Interviewer: The starting design is a nanobody against a phosphotyrosine protein phosphatase I domain-containing protein from Hyphomicrobiales.

Target: MTLAGRPSILFLCRDNSGLSLMAEAIAIARHGPVRAFSAAVAETAPVDLAAVESLHQAGIPADGLSSKPAELFGLTGAPRIDVVVAMVDEAHQALVRLAWNRTARVEHWTFDDVSRLGDVHGRRLAYRRLLPRLKAAVRAVADRAAGLPVAA

Nanobody: QVQLVESGGGLVQPGGSLRLSCAASGFTFSSSHMGWFRQDPGKEREFVAALISVPKFPAYADSVKGRFTISRDNAKNTLYLQMNNPKPEDTAVYYCARVTDFGPLFSDKNNIYWGQGTQVTVSS

With each chain numbered sequentially, how does it sit?

Designer: Its CDR2 lays Phe57 against the target's Phe37, Leu72, Phe73, Ala78 and Pro79. Its framework meets target Leu75 and Thr76, while CDR3 reaches the loops around Glu43 and Pro69. All structures and binding changes here are computed, not measured.

Interviewer: What does I52L do? In CDR2, Ile52 rests on the target's Leu72.

Designer: It is predicted to destabilize the complex, and no reliable pose emerges. Leucine is the same size, so branching may matter here.

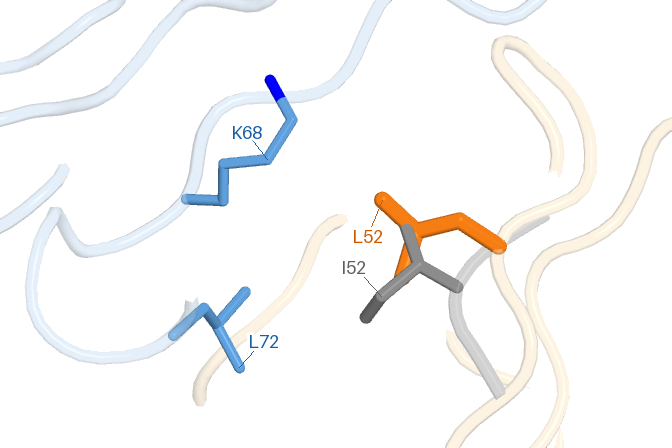
I52L near target Lys68 and Leu72, with the old side chain gray, the new one orange and target residues blue. Dashes in these pictures mark polar contacts in a single prediction; the text follows the consensus of the predictions, so the two can differ.

Interviewer: And A59S, where the CDR2 alanine touches target Leu75?

Designer: Destabilization is predicted, with the binder's placement uncertain. A hydroxyl may be unwelcome against that nonpolar leucine.

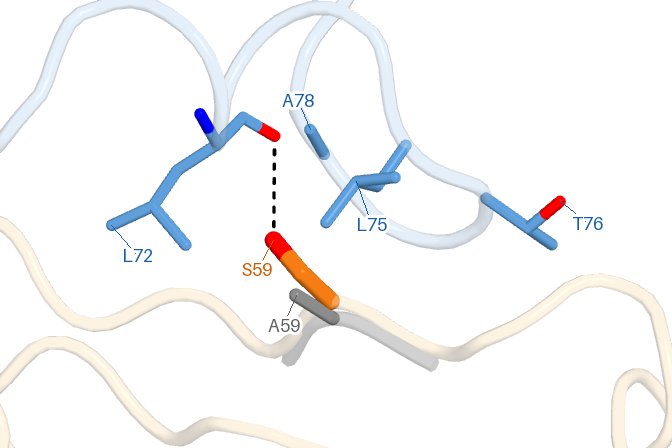
A59S with target Leu72, Leu75, Thr76 and Ala78.

Interviewer: Val54 in CDR2 contacts target Gly64. What about V54L?

Designer: This substitution is predicted to stabilize the complex, so the mutant becomes the parent for what follows. Leucine keeps the Gly64 contact and adds target Leu65, probably because it reaches farther along that loop.

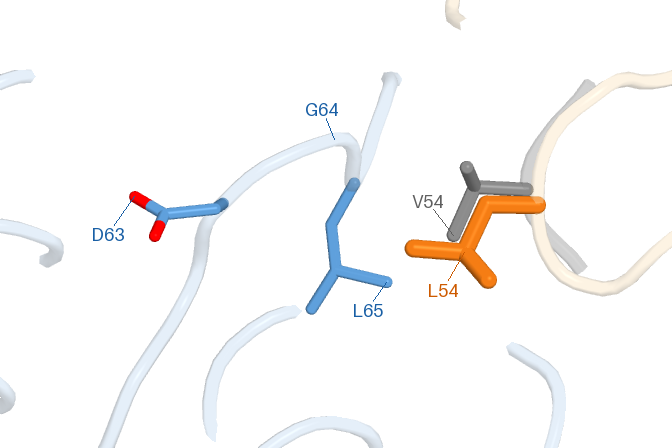
V54L beside target Asp63, Gly64 and Leu65.

Interviewer: How does P58M fare? In CDR2, Pro58 lies against target Gly77 and shares a backbone hydrogen bond with Ala78.

Designer: It is predicted to destabilize the complex greatly, leaving no trustworthy pose. Proline's ring may hold the backbone in position for that bond.

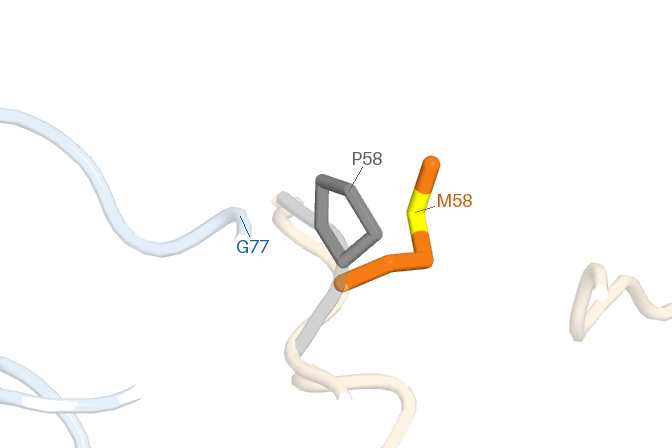
P58M next to target Gly77.

Interviewer: What happens with F106W, at a CDR3 residue that only grazes target Leu72?

Designer: The prediction is strong destabilization. The larger ring might not fit, but without a dependable pose the contacts can't explain it.

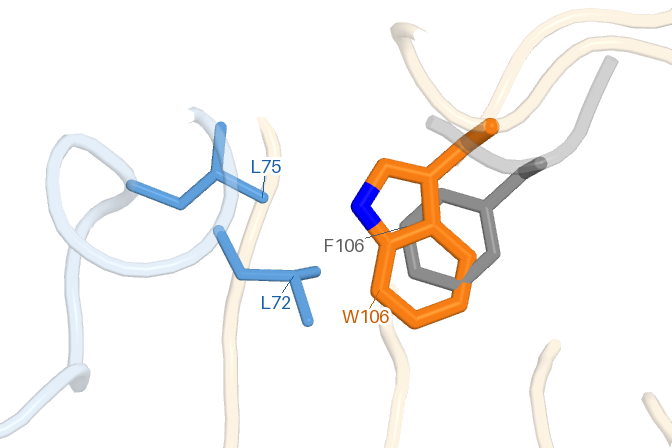
F106W with target Leu72 and Leu75.

Interviewer: Also in CDR3, Phe102 sits against target Lys68 and Pro69. What of F102L?

Designer: It is predicted to stabilize the complex and joins V54L in the parent. Leu102 contacts target Pro69 and Leu72, and its smaller side chain may let the interface settle differently. Binder Asp62 gains a hydrogen bond to target Thr76, and binder Pro55 and Leu105 pick up Lys68 and Pro69, respectively. Meanwhile, binder His33 loses target Ser66, and Phe57 loses target Phe37.

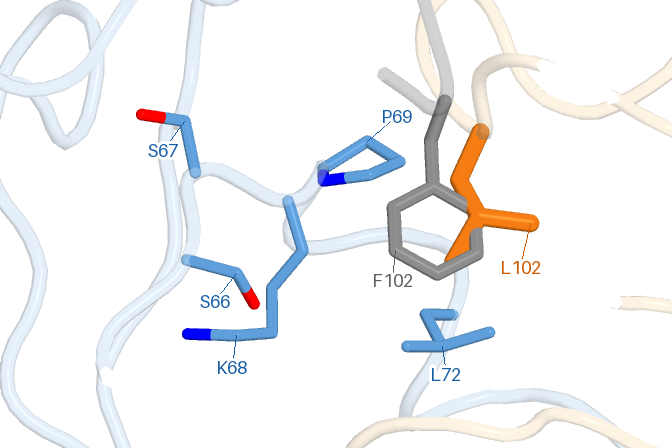
F102L among target Ser66, Ser67, Lys68, Pro69 and Leu72.

Interviewer: The binder's Phe57 now touches target Leu72, Gly77, Ala78 and Pro79. What does F57I do?

Designer: A large destabilization is predicted, and the mutant can't be placed with confidence. Isoleucine is hydrophobic, but probably can't cover this patch as a flat ring does.

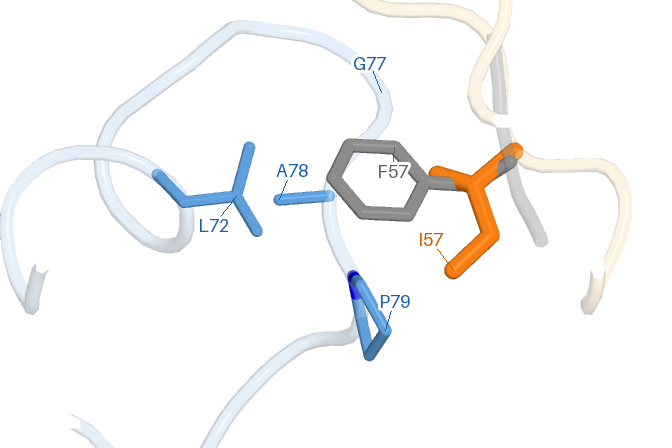
F57I laid onto the parent's pose, with target Leu72, Gly77, Ala78 and Pro79.

Interviewer: And G103E? That CDR3 glycine just brushes target Thr44 and Pro69.

Designer: Glutamate is predicted to destabilize the complex. It only skims those residues and target Glu43, whose like charge may repel it. Binder Leu105 also cedes its contacts with target Pro69, Glu71 and Leu72 to its neighbour Phe106.

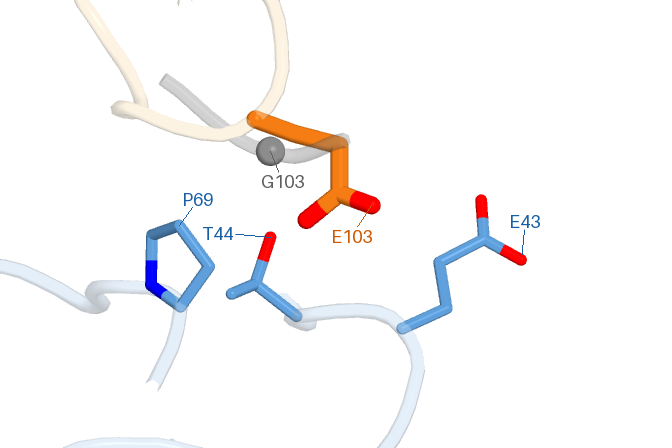
G103E near target Glu43, Thr44 and Pro69.

Interviewer: What about F57M, replacing the ring that lies on target Leu72 and Gly77 through Pro79?

Designer: It is predicted to destabilize the complex severely, with no convincing pose. Neither a branched nor a flexible nonpolar chain stands in for phenylalanine, which suggests that the aromatic shape matters.

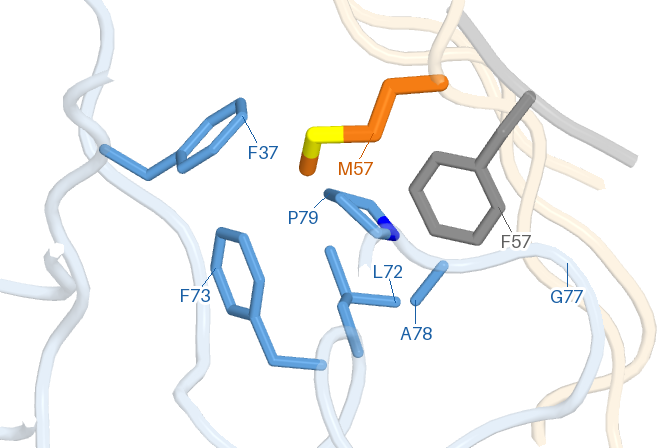
F57M with target Phe37, Leu72, Phe73, Gly77, Ala78 and Pro79.

Interviewer: How about G103Y, at the glycine lightly touching target Thr44 and Pro69?

Designer: Tyrosine is predicted to stabilize the complex greatly, and this mutant is the new parent. Tyr103 lies against target Glu43 and Thr44, plausibly supplying surface that glycine lacks without glutamate's charge. Binder His33 recovers its hydrogen bond to target Ser66, while binder Leu54 and Phe57 regain Leu65 and Phe37, respectively. Binder Pro55 loses target Lys68.

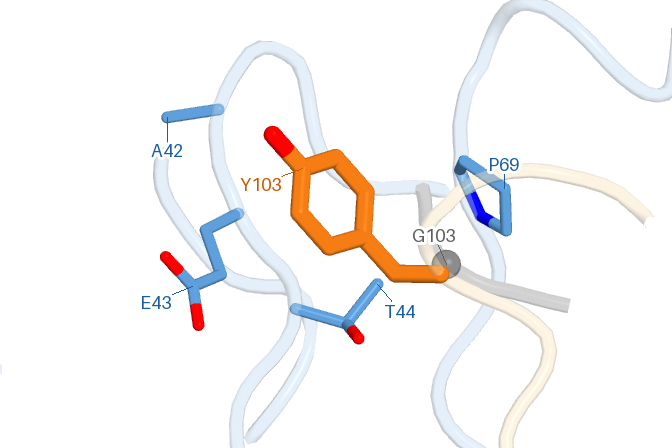
G103Y beside target Ala42, Glu43, Thr44 and Pro69.

Interviewer: Leu105 in CDR3 contacts target Pro69, Glu71, Leu72 and Leu75. What follows from L105I?

Designer: The complex is predicted to be strongly destabilized. Of those partners, isoleucine keeps only Leu72. Branching nearer the backbone probably stops it from spanning the patch.

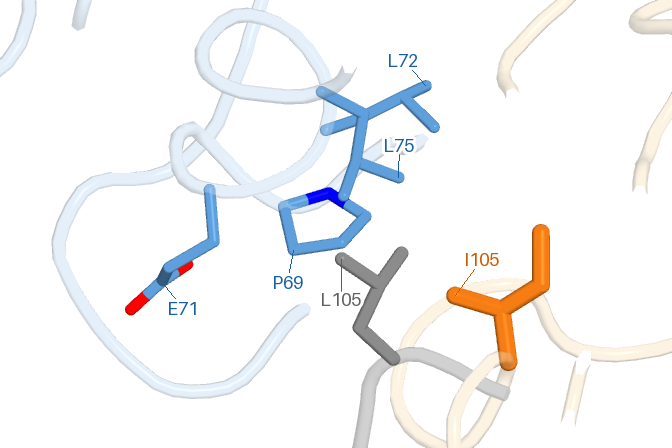
L105I with target Pro69, Glu71, Leu72 and Leu75.

Interviewer: And P55Q, where the CDR2 proline meets target Glu24 and Phe37?

Designer: That is predicted to destabilize the complex sharply. The binder shifts, bringing its Gln55 and Leu54 onto target Ile28. CDR3 gains contacts, but binder Phe57 leaves target Phe37, Leu72 and Phe73. Proline may shape the loop so that Phe57 stays seated.

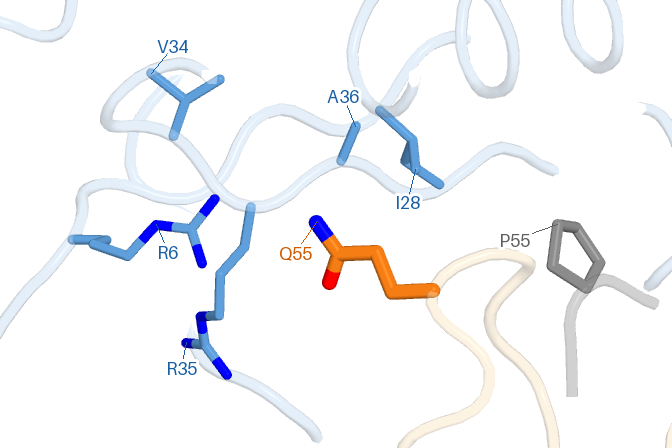
P55Q with the parent laid onto the new pose, near target Arg6, Ile28, Val34, Arg35 and Ala36.

Interviewer: What does P58A do to the proline that touches target Gly77 and hydrogen-bonds to Ala78?

Designer: Strong destabilization is predicted, and the pose is unresolved. Small alanine fares like long methionine, pointing to proline's backbone constraint more than its size.

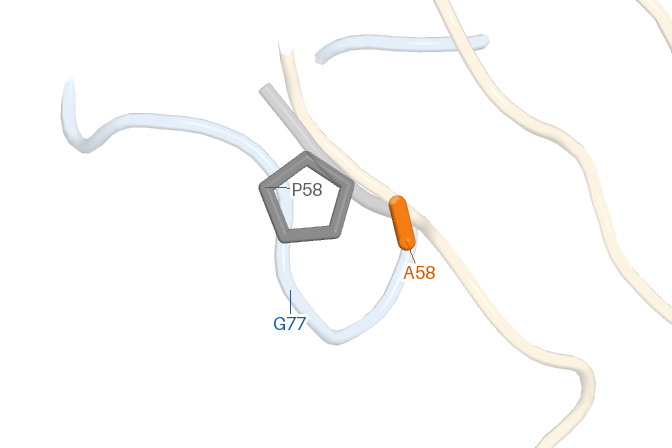
P58A next to target Gly77.

Interviewer: The binder's Leu54 lies along target Gly64 and Leu65. What about L54G?

Designer: Removing the side chain is predicted to destabilize the complex greatly. There is no firm pose to inspect, but the order of leucine, then valine, then glycine suggests that nonpolar reach helps. Glycine may also loosen the loop.

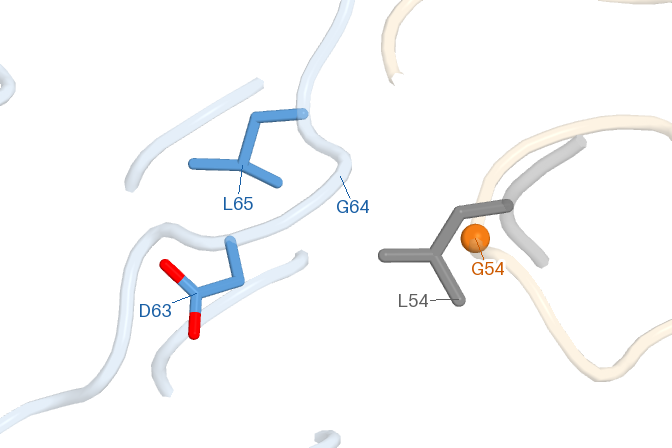
L54G beside target Asp63, Gly64 and Leu65.

Interviewer: And K56G? In CDR2, Lys56 makes only glancing contact with target Arg35.

Designer: It is predicted to destabilize the complex substantially. Gly56 has no lasting target contact, the binder moves, and its Phe106 loses target Leu72 and Leu75. Lysine's own contact hardly explains this, though added loop flexibility might.

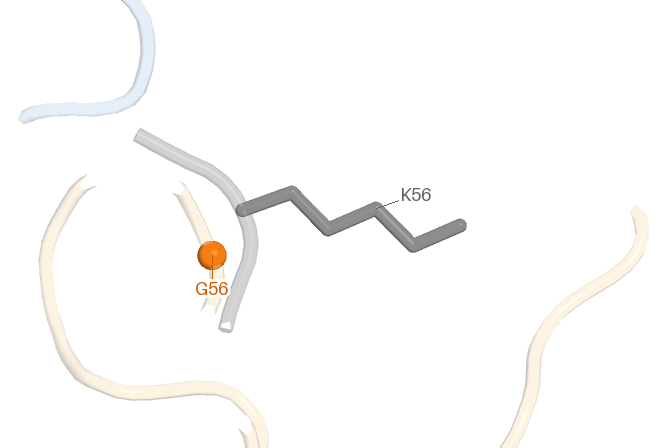
K56G with the parent laid onto the new pose and no target residue near enough to draw.

Interviewer: Which design comes out best overall?

Designer: The one carrying V54L, F102L and G103Y, predicted to form a far more stable complex than the starting nanobody, with a confidently modelled interface.

Its sequence: QVQLVESGGGLVQPGGSLRLSCAASGFTFSSSHMGWFRQDPGKEREFVAALISLPKFPAYADSVKGRFTISRDNAKNTLYLQMNNPKPEDTAVYYCARVTDLYPLFSDKNNIYWGQGTQVTVSS

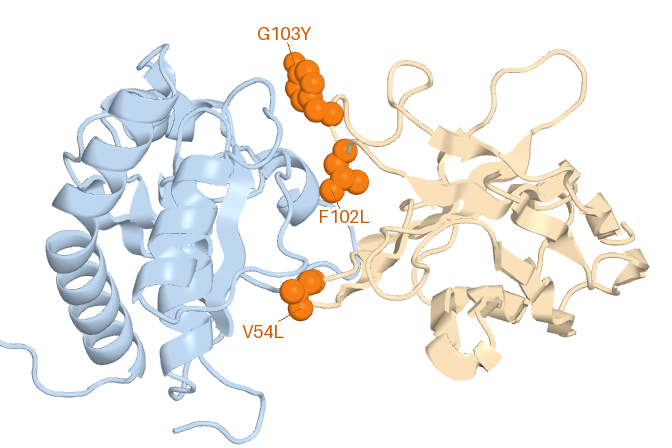
The final complex, with the target pale blue, the binder pale orange and the V54L, F102L and G103Y side chains as orange spheres.

Interviewer: So what does this target want from a binder?

Designer: The predictions favor closely fitted nonpolar side chains around the target's Leu72 and Leu75. On the binder, that means aromatic Phe57, Ile52, small Ala59, leucines at 102 and 105, and Phe106. At the edges, they favor Leu54 reaching target Leu65, and uncharged, aromatic Tyr103 against target Glu43 and Thr44.

They also favor keeping the binder's Pro55, Lys56 and Pro58, probably for loop shape. The modelled interface retains backbone hydrogen bonds from binder Pro58 and Tyr60 to target Ala78 and Thr76. The binder changes they disfavor include glycine at 54 or 56, serine at 59, glutamate at 103 and tryptophan at 106. Even exchanging leucine and isoleucine, at 52 or 105, is predicted to destabilize the complex.